User: The target is the chromosome organization and biogenesis-related protein from Trichosporon asahii var. asahii.

Target sequence: MADPSSSGSGPRQLPVNLFTRSDSYAIPQSTYFIPADWRRFQLSELINKVLGHGGDSGVAPVPFDFVVEGEVLRGSLENWVKRHRGDDEETAISIEYMQSVMPPTEAGRWEQEDWVSGISLQRKG

Starting nanobody binder, numbered sequentially along the chain: DVQLVESGGGLVQAGGSLRVSCAASGRTSSIEIMGWFRQAPGKEREFVAAIWVDLGVAYYADSVKGRFTISRDSAKNTVYLQMNSLKPEDTAVYYCAASDTSRLGIRNEASTFQYWGQGTQVTVSS

This is the structural model for those sequences.
């Protein structure tokens, strides 16, 4: 059991500022205090919850990717902090989020047309 | 069907600390967000802090960031607001609020909360 002076302590949390360049997925700018062991799946769940996606909304959750001060987040927030900030867990972490790029379903149609010059397979969401 | 009861308000000197609590009872399993608003005399009620009770994610008004911490107990029926480095402008009635709606978006406007406590007075003297 933890000692009595630590009762009421929750899991370690990190201050995070979330932003996006997509107006349609913007959430209110605030510092969110997020459990330190979260990874992109939990972060994506949070973004969708704030946007009102899922549940009884009729809007399916959107997959998001996260870029932490220029680096794609691949592990947990605490792992990133240890690698870049050492023991400094009080400075807010700036995280950009964006809709994940899915493989284009249009690739099959491109092959069927047989003559496509200069056409990009890139999709915009 | 949901009742919120605040406690822990009082008088404190500037630079001091105070912890207020809000206990929820009734049909608490439907509550998604709990939080705190405050209202100073002659001002409108303003958002202070909130927490998604299932996720444990918190968010704060700019005026209290770094000084206030919202947390929840392990049963998730009680939230706390730890207020540090208190200033006279923090003087207000602090209201606990809760939302059970799946109508989503950030819960920082009073109109998006369905349940309210009676409020607890916090007074910060110079």
């Amino acid at each position: 059991m933890a000692d009595p002076s630590s009762s009421g302590s929750g899991p370690r949390q990190l201050p995070v500022n979330l932003f996006t360049r997509s107006d349609s997925y913007a959430i209110p700018q605030s510092t969110y205090f997020i459990p330190a062991d979260w990874r992109r799946f939990q972060l994506s769940e949070l973004i969708n919850k704030v946007l009102g996606h899922g549940g009884d909304s009729g809007v399916a959750p959107v997959p998001f990717d996260f870029v932490v001060e220029g680096e794609v987040l691949r592990g947990s927030l605490e792992n990133w902090v240890k690698r870049h900030r050492g023991d400094d867990e009080e400075t807010a972490i700036s995280i950009e989020y964006m809709q994940s790029v899915m493989p284009p379903t249009e690739a099959g149609r491109w092959e069927q047309e047989d003559w496509v010059s200069g056409i990009s397979l890139q999709r915009k969401g | 069907d949901v009742q919120l009861v605040e406690s822990g308000g009082g008088l404190v000197q500037a630079g001091g600390s105070l912890r207020v609590s809000c206990a929820a009872s009734g049909r608490t399993s439907s509550i998604e967000i709990m939080g705190w608003f405050r209202q100073a005399p002659g001002k409108e009620r303003e958002f202070v802090a909130a927490i998604w009770v299932d996720l444990g994610v918190a968010y704060y008004a700019d005026s209290v960031k770094g000084r206030f911490t919202i947390s929840r107990d392990s049963a998730k029926n009680t939230v706390y607001l730890q207020m540090n480095s208190l200033k006279p402008e923090d003087t207000a009635v602090y209201y606990c609020a809760a939302s059970d709606t799946s109508r989503l978006g950030i819960r920082n406007e009073a109109s998006t909360f369905q349940y309210w406590g009676q409020g607890t007075q916090v007074t910060v003297s110079s």

Reply: All structures and effects on binding here are computed predictions, not measurements.

User: Is the L55F+A58E variant predicted to strengthen or weaken binding?

Reply: It is predicted to weaken it, so the starting design stays. In the binder's CDR2, L55 rests against target W38, L46 and K49, while A58 forms a backbone hydrogen bond with target F33. The variant cannot be placed reliably on the target, so its contacts are unknown, and neither substitution can be blamed alone.

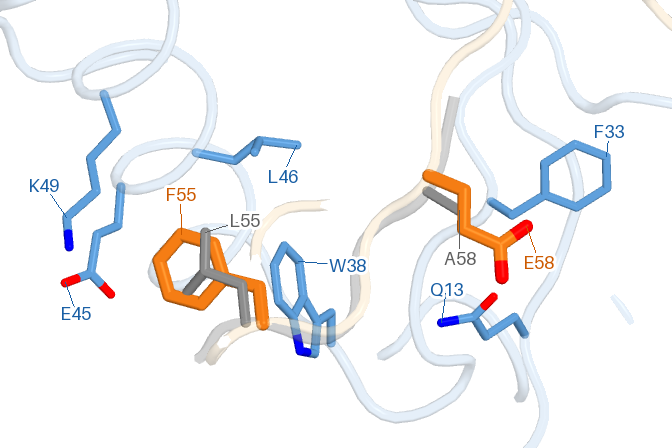
L55F+A58E near target Q13, F33, W38, L46 and K49, with old side chains gray, new ones orange and target residues blue. Here and below, any dashes link polar atoms that lie close in one sampled model; some don't hold up in repeat predictions, and the text doesn't count them.

User: Would G56A make binding worse or better?

Reply: Worse, by prediction, so glycine stays. This CDR2 position hydrogen-bonds through its backbone to target Q13 with either residue, so the contacts do not explain the loss. The loop may need glycine's small size or backbone freedom.

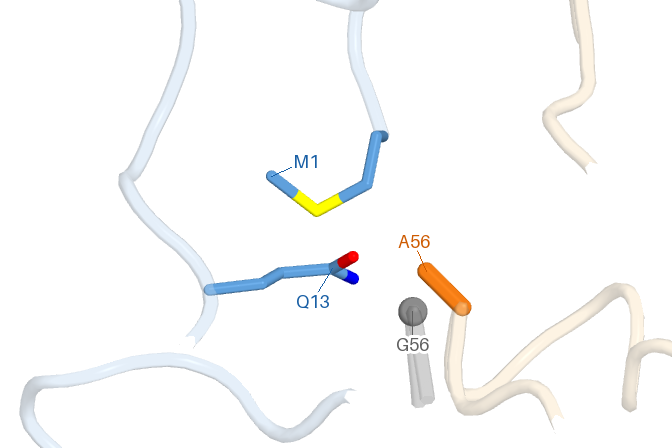
G56A with target M1 and Q13.

User: Suppose Y59W is introduced. What happens to binding?

Reply: Little change is predicted, and the substitution is not kept. Both rings at this CDR2 position only graze target S30 and T31, which may leave room for the larger one. Binder W52 loses its contact with target Y32 at no evident net cost.

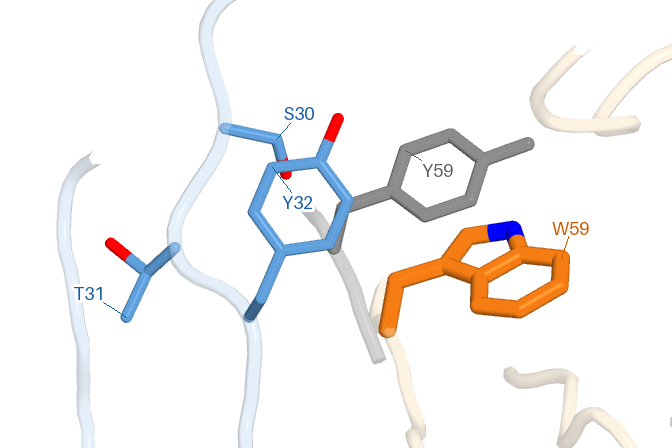
Y59W with target S30, T31 and Y32.

User: Does binding go down after G56Q?

Reply: Yes, predicted binding falls sharply, and G56 remains. Glycine's backbone bonds to target Q13, whereas the glutamine variant has no trustworthy modelled placement. Since alanine hurts and glutamine hurts much more, there is probably little room for a side chain here.

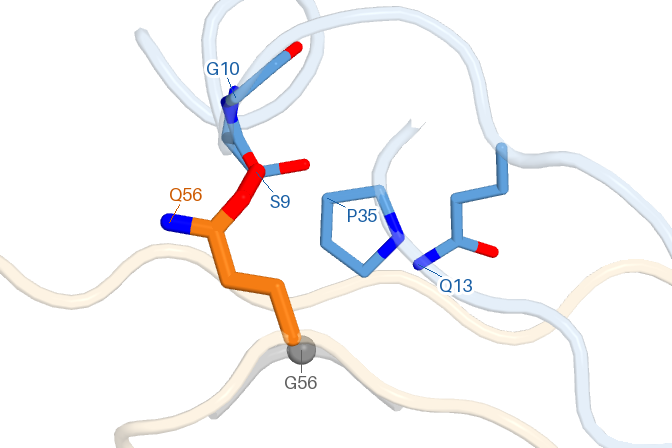
G56Q with target S9, G10, Q13 and P35.

User: True or false: A58T+I106R costs the binder some of its binding.

Reply: False; it gains predicted binding and becomes the best design so far. In CDR2, T58 keeps the backbone bond to target F33 and adds a hydrogen bond to target Q13, plausibly through the hydroxyl that alanine lacks. In CDR3, I106 lies against target P28 and Y32, while its replacement only brushes P28. Binder L104 now settles onto target P28 and V50. This step cannot separate the contributions of the two substitutions.

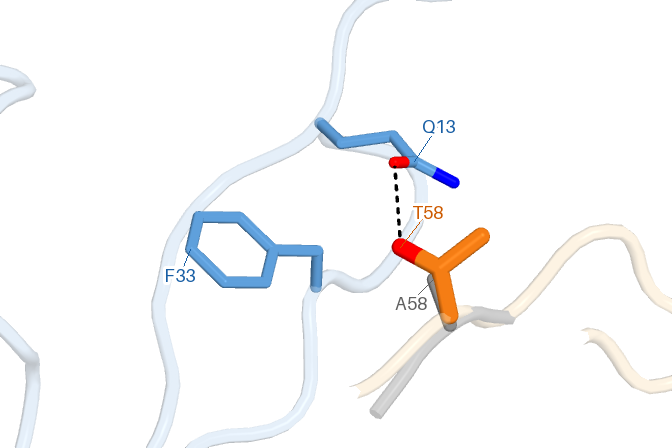
A58T with target Q13 and F33.

User: Is R106L tolerated without loss of affinity?

Reply: No, predicted affinity is lost, so arginine stays. Leucine sits more closely against target P28, and binder W52 picks up target K49. However, binder W52, S102 and R103 lose their packing with target Y32, K49 and G52, respectively. A closer local fit seems to come at the expense of its surroundings.

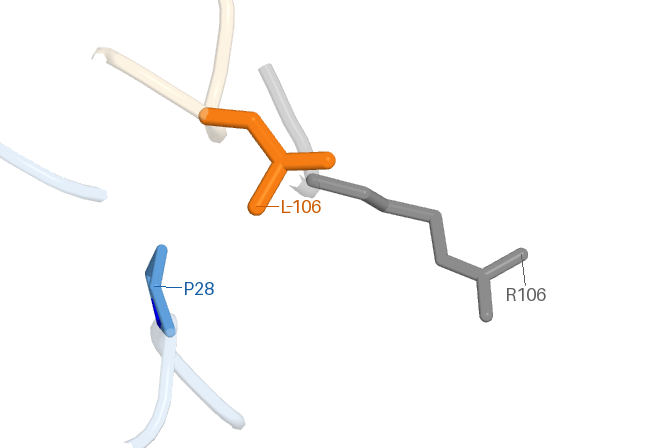
R106L with target P28, the old binder superimposed on the new pose.

User: Is L55G expected to strengthen or weaken binding?

Reply: It is expected to weaken it, and leucine is retained. L55 nestles against target W38, L46 and K49, while glycine makes only glancing contact with target Q13, P35 and W38. The likely cost is the missing hydrophobic side chain over this largely nonpolar patch.

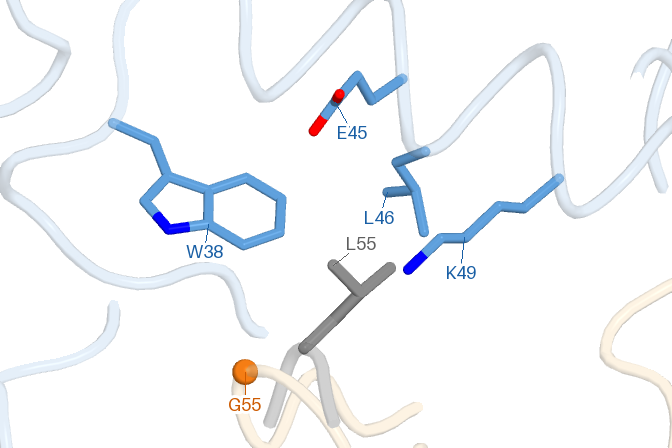
L55G with target W38, E45, L46 and K49.

User: Hypothetically, would S102L make this a worse binder or a better one?

Reply: Much worse, in the prediction, so it is dropped. In CDR3, S102 fits against K49 on the target's helix, but leucine only skims target K49 and V50. It may be too bulky to sit where serine does. A new contact between binder framework residue K65 and target T31 does not compensate.

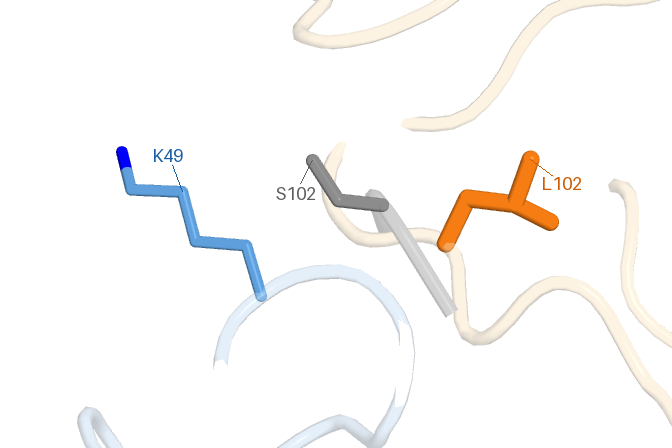
S102L with target K49.

User: What happens to binding if L104Y is introduced?

Reply: It is predicted to weaken greatly, so L104 stays. This CDR3 leucine lies against target P28 and V50 and shares a backbone hydrogen bond with V50. Tyrosine gives these up for a faint contact with target G52. The binder shifts, separating its W52 from target Y32 and its S102 from target K49. The ring probably does not fit the leucine's site.

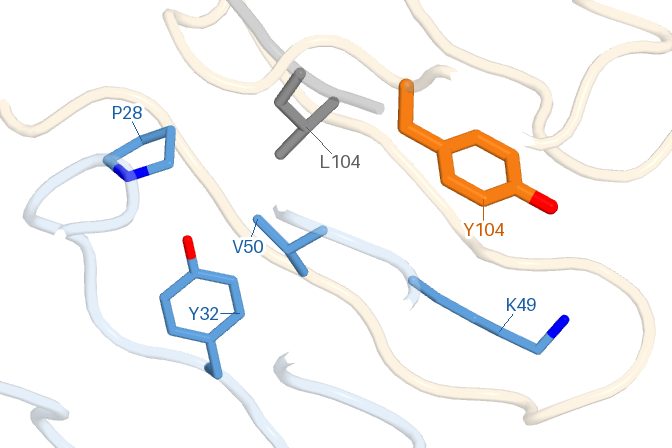
L104Y with target P28, Y32, K49 and V50.

User: After W52Y, does binding go down?

Reply: No, predicted binding goes up instead, making this the best design so far. In CDR2, W52 contacts target Y32 and V50, and tyrosine keeps only V50. Meanwhile, binder S102 gains a hydrogen bond to the backbone of target K49. The smaller ring may let CDR3 settle better against the helix.

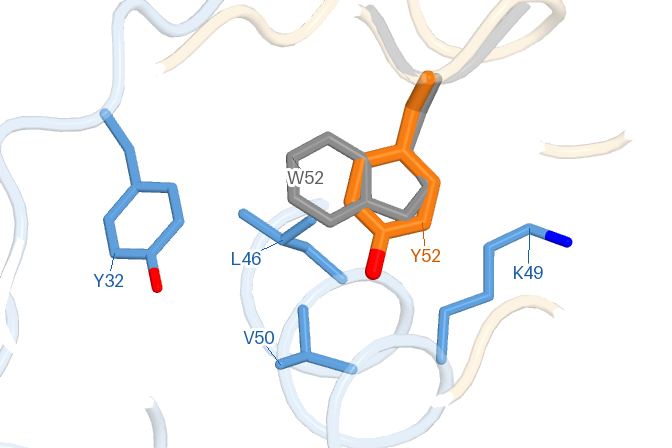
W52Y with target Y32, L46, K49 and V50.

User: True or false: S102M would cost some binding.

Reply: True, much of the predicted binding is lost, and serine stays. S102 both rests against target K49 and bonds to its backbone, whereas methionine only grazes target K49, V50 and G52. Binder R103 also comes away from target G52. As with leucine, a larger side chain seems to keep the loop from seating.

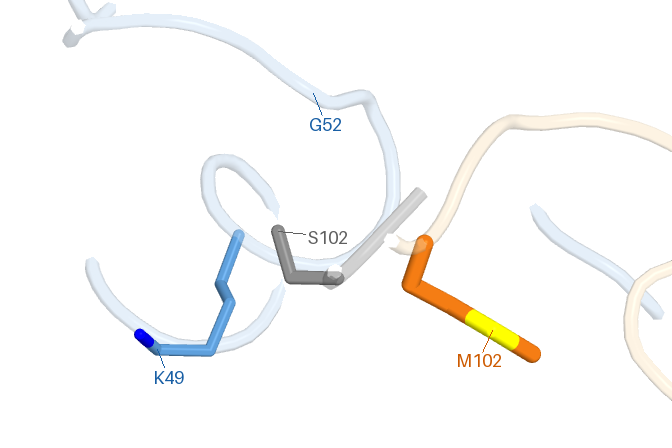
S102M with target K49 and G52.

User: Can the binder take G105S without losing affinity?

Reply: Yes, and predicted affinity even improves, so this becomes the best design so far. Glycine and serine alike make only light contact with target P28. The gains lie elsewhere: binder R106 packs against target I27 and P28, and binder K65 against target F33. Serine may help indirectly by restricting CDR3 to a favorable shape.

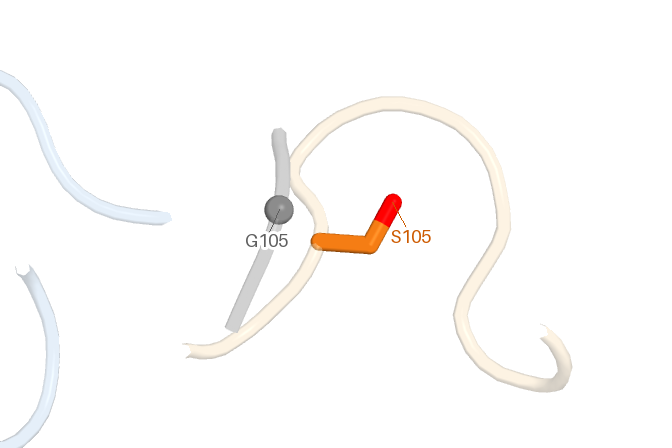
G105S, with no target residue near enough to be drawn.

User: Is Y59F predicted to strengthen or weaken binding?

Reply: It is predicted to weaken it, so tyrosine stays. In the best design so far, Y59 leans on target Y32. Phenylalanine does too, and binder K65 adds a contact with target T31. The missing hydroxyl appears to matter, though the contacts do not show why.

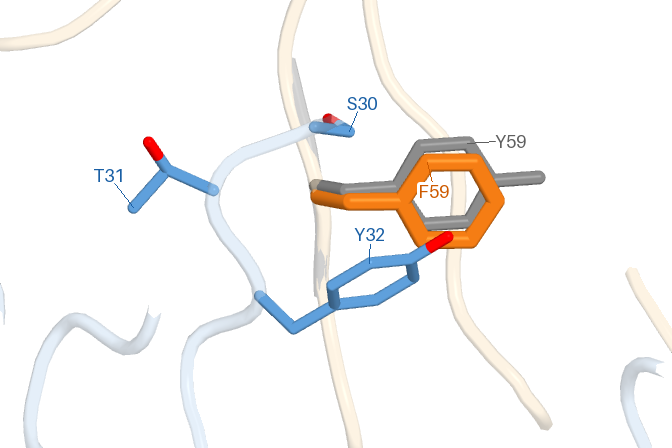
Y59F with target S30, T31 and Y32.

User: Would L104Q leave binding worse or better?

Reply: Worse, as modelled, and it is not carried forward. Glutamine preserves leucine's contacts with target P28 and V50, including the backbone bond, but its polar amide is probably a poorer match for these nonpolar residues. Binder R106 also loses a salt bridge with target D23 and its packing with target I27, while binder K65 leaves target F33.

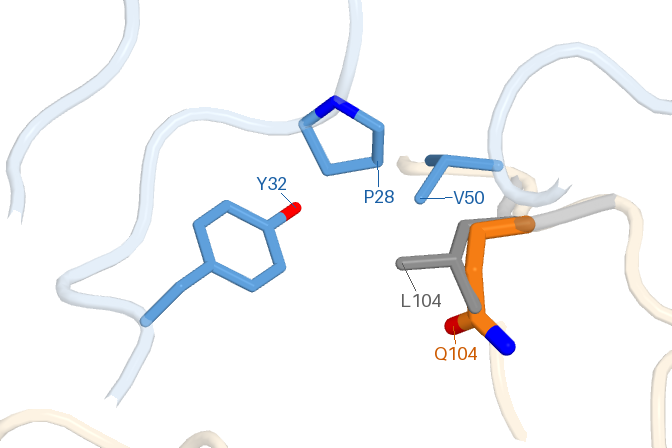
L104Q with target P28, Y32 and V50.

User: Suppose the binder carries S102G. What happens then?

Reply: Predicted binding hardly changes, and serine is kept. Glycine trades the packing and hydrogen bond with target K49 for light contact with target K49 and V50. Binder Y52 and L55 also lose target L46, and binder K65 loses target F33. Set beside leucine and methionine, this suggests that small size matters more at position 102 than the hydrogen bond.

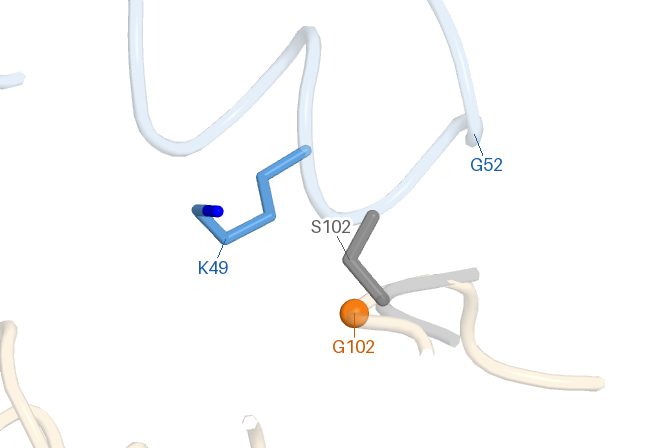
S102G with target K49 and G52.

User: Does binding drop with L104P?

Reply: Yes, a large drop is predicted, so leucine remains. Its packing with target P28 and V50 and its backbone bond give way to a slight touch on V50. Proline has no backbone NH to donate and constrains the loop, either of which could explain this. Binder Y52, K65 and R103 also lose their packing with target L46, F33 and L51, respectively.

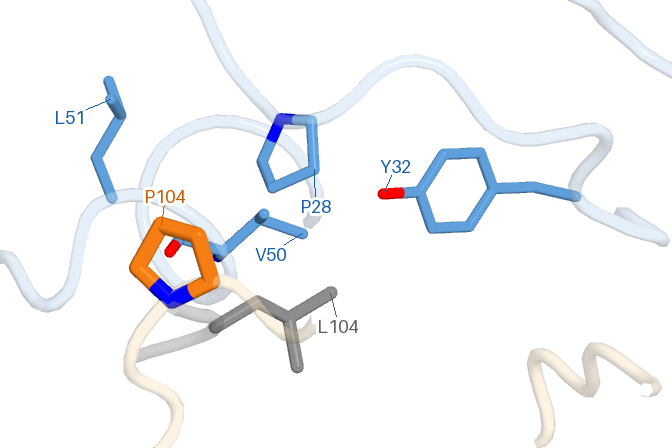
L104P with target P28, Y32, V50 and L51.

User: Is Y59I tolerated without loss of affinity?

Reply: No, computed affinity falls, and Y59 stays. Isoleucine still meets target Y32, and binder Y60 gains a backbone bond with target T31. However, binder V57 loses target Y32 and I34, and binder K65 loses target F33. With tryptophan tolerated in an earlier design and phenylalanine unfavorable, the position may prefer an aromatic ring bearing a polar group.

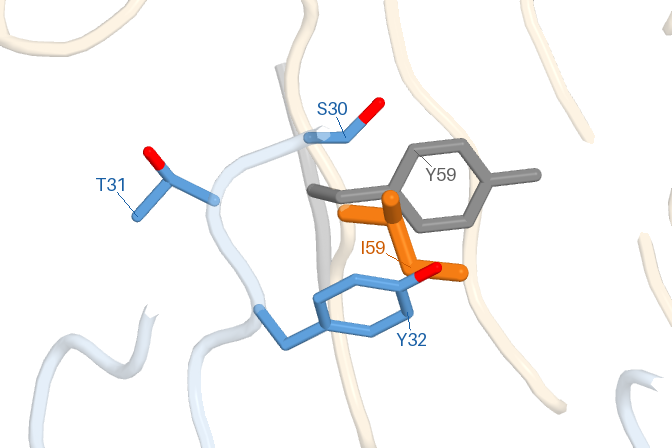
Y59I with target S30, T31 and Y32.

User: Which design comes out best overall?

Reply: The one carrying W52Y+A58T+G105S+I106R. It is predicted to bind far better than the starting design, and its interface is modelled with confidence.

Its sequence: DVQLVESGGGLVQAGGSLRVSCAASGRTSSIEIMGWFRQAPGKEREFVAAIYVDLGVTYYADSVKGRFTISRDSAKNTVYLQMNSLKPEDTAVYYCAASDTSRLSRRNEASTFQYWGQGTQVTVSS

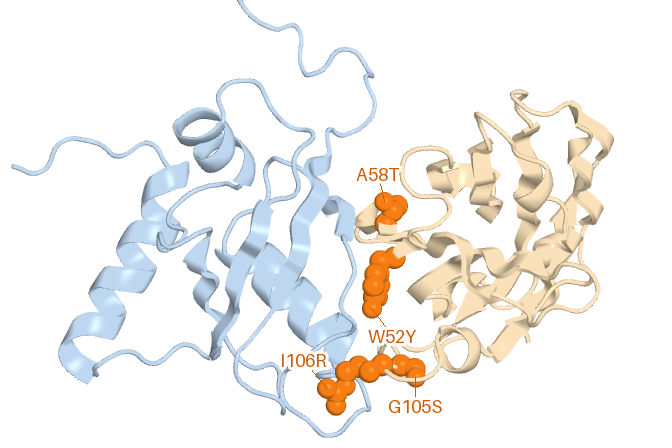
The whole final complex, with the target pale blue, the binder pale orange and the side chains that differ from the start as orange spheres.

User: What does this target want from a binder?

Reply: The predictions favor hydrophobic packing anchored by backbone hydrogen bonds. In CDR2, L55 and V57 cover target W38 and L46, and tyrosine does better than tryptophan at 52, beside target L46 and V50. Binder G56 bonds to target Q13, binder T58 pairs with the target strand at F33, and binder Y59 lies against target Y32. Framework residues Y60 and K65 also meet target F33, and E32 in CDR1 forms a salt bridge with target K49.

In CDR3, the predictions favor a small residue at 102 beside target K49, leucine at 104 against target P28 and V50, and serine over glycine at 105. Binder R103 rests on target L51 and G52. Arginine is preferred to leucine at 106, and in the final design it pairs with target D23 and runs along target A26, I27 and P28.

They argue against adding a side chain at binder position 56, removing the one at 55, or using phenylalanine or isoleucine at 59. They likewise disfavor bulk at 102 and tyrosine, glutamine or proline at 104.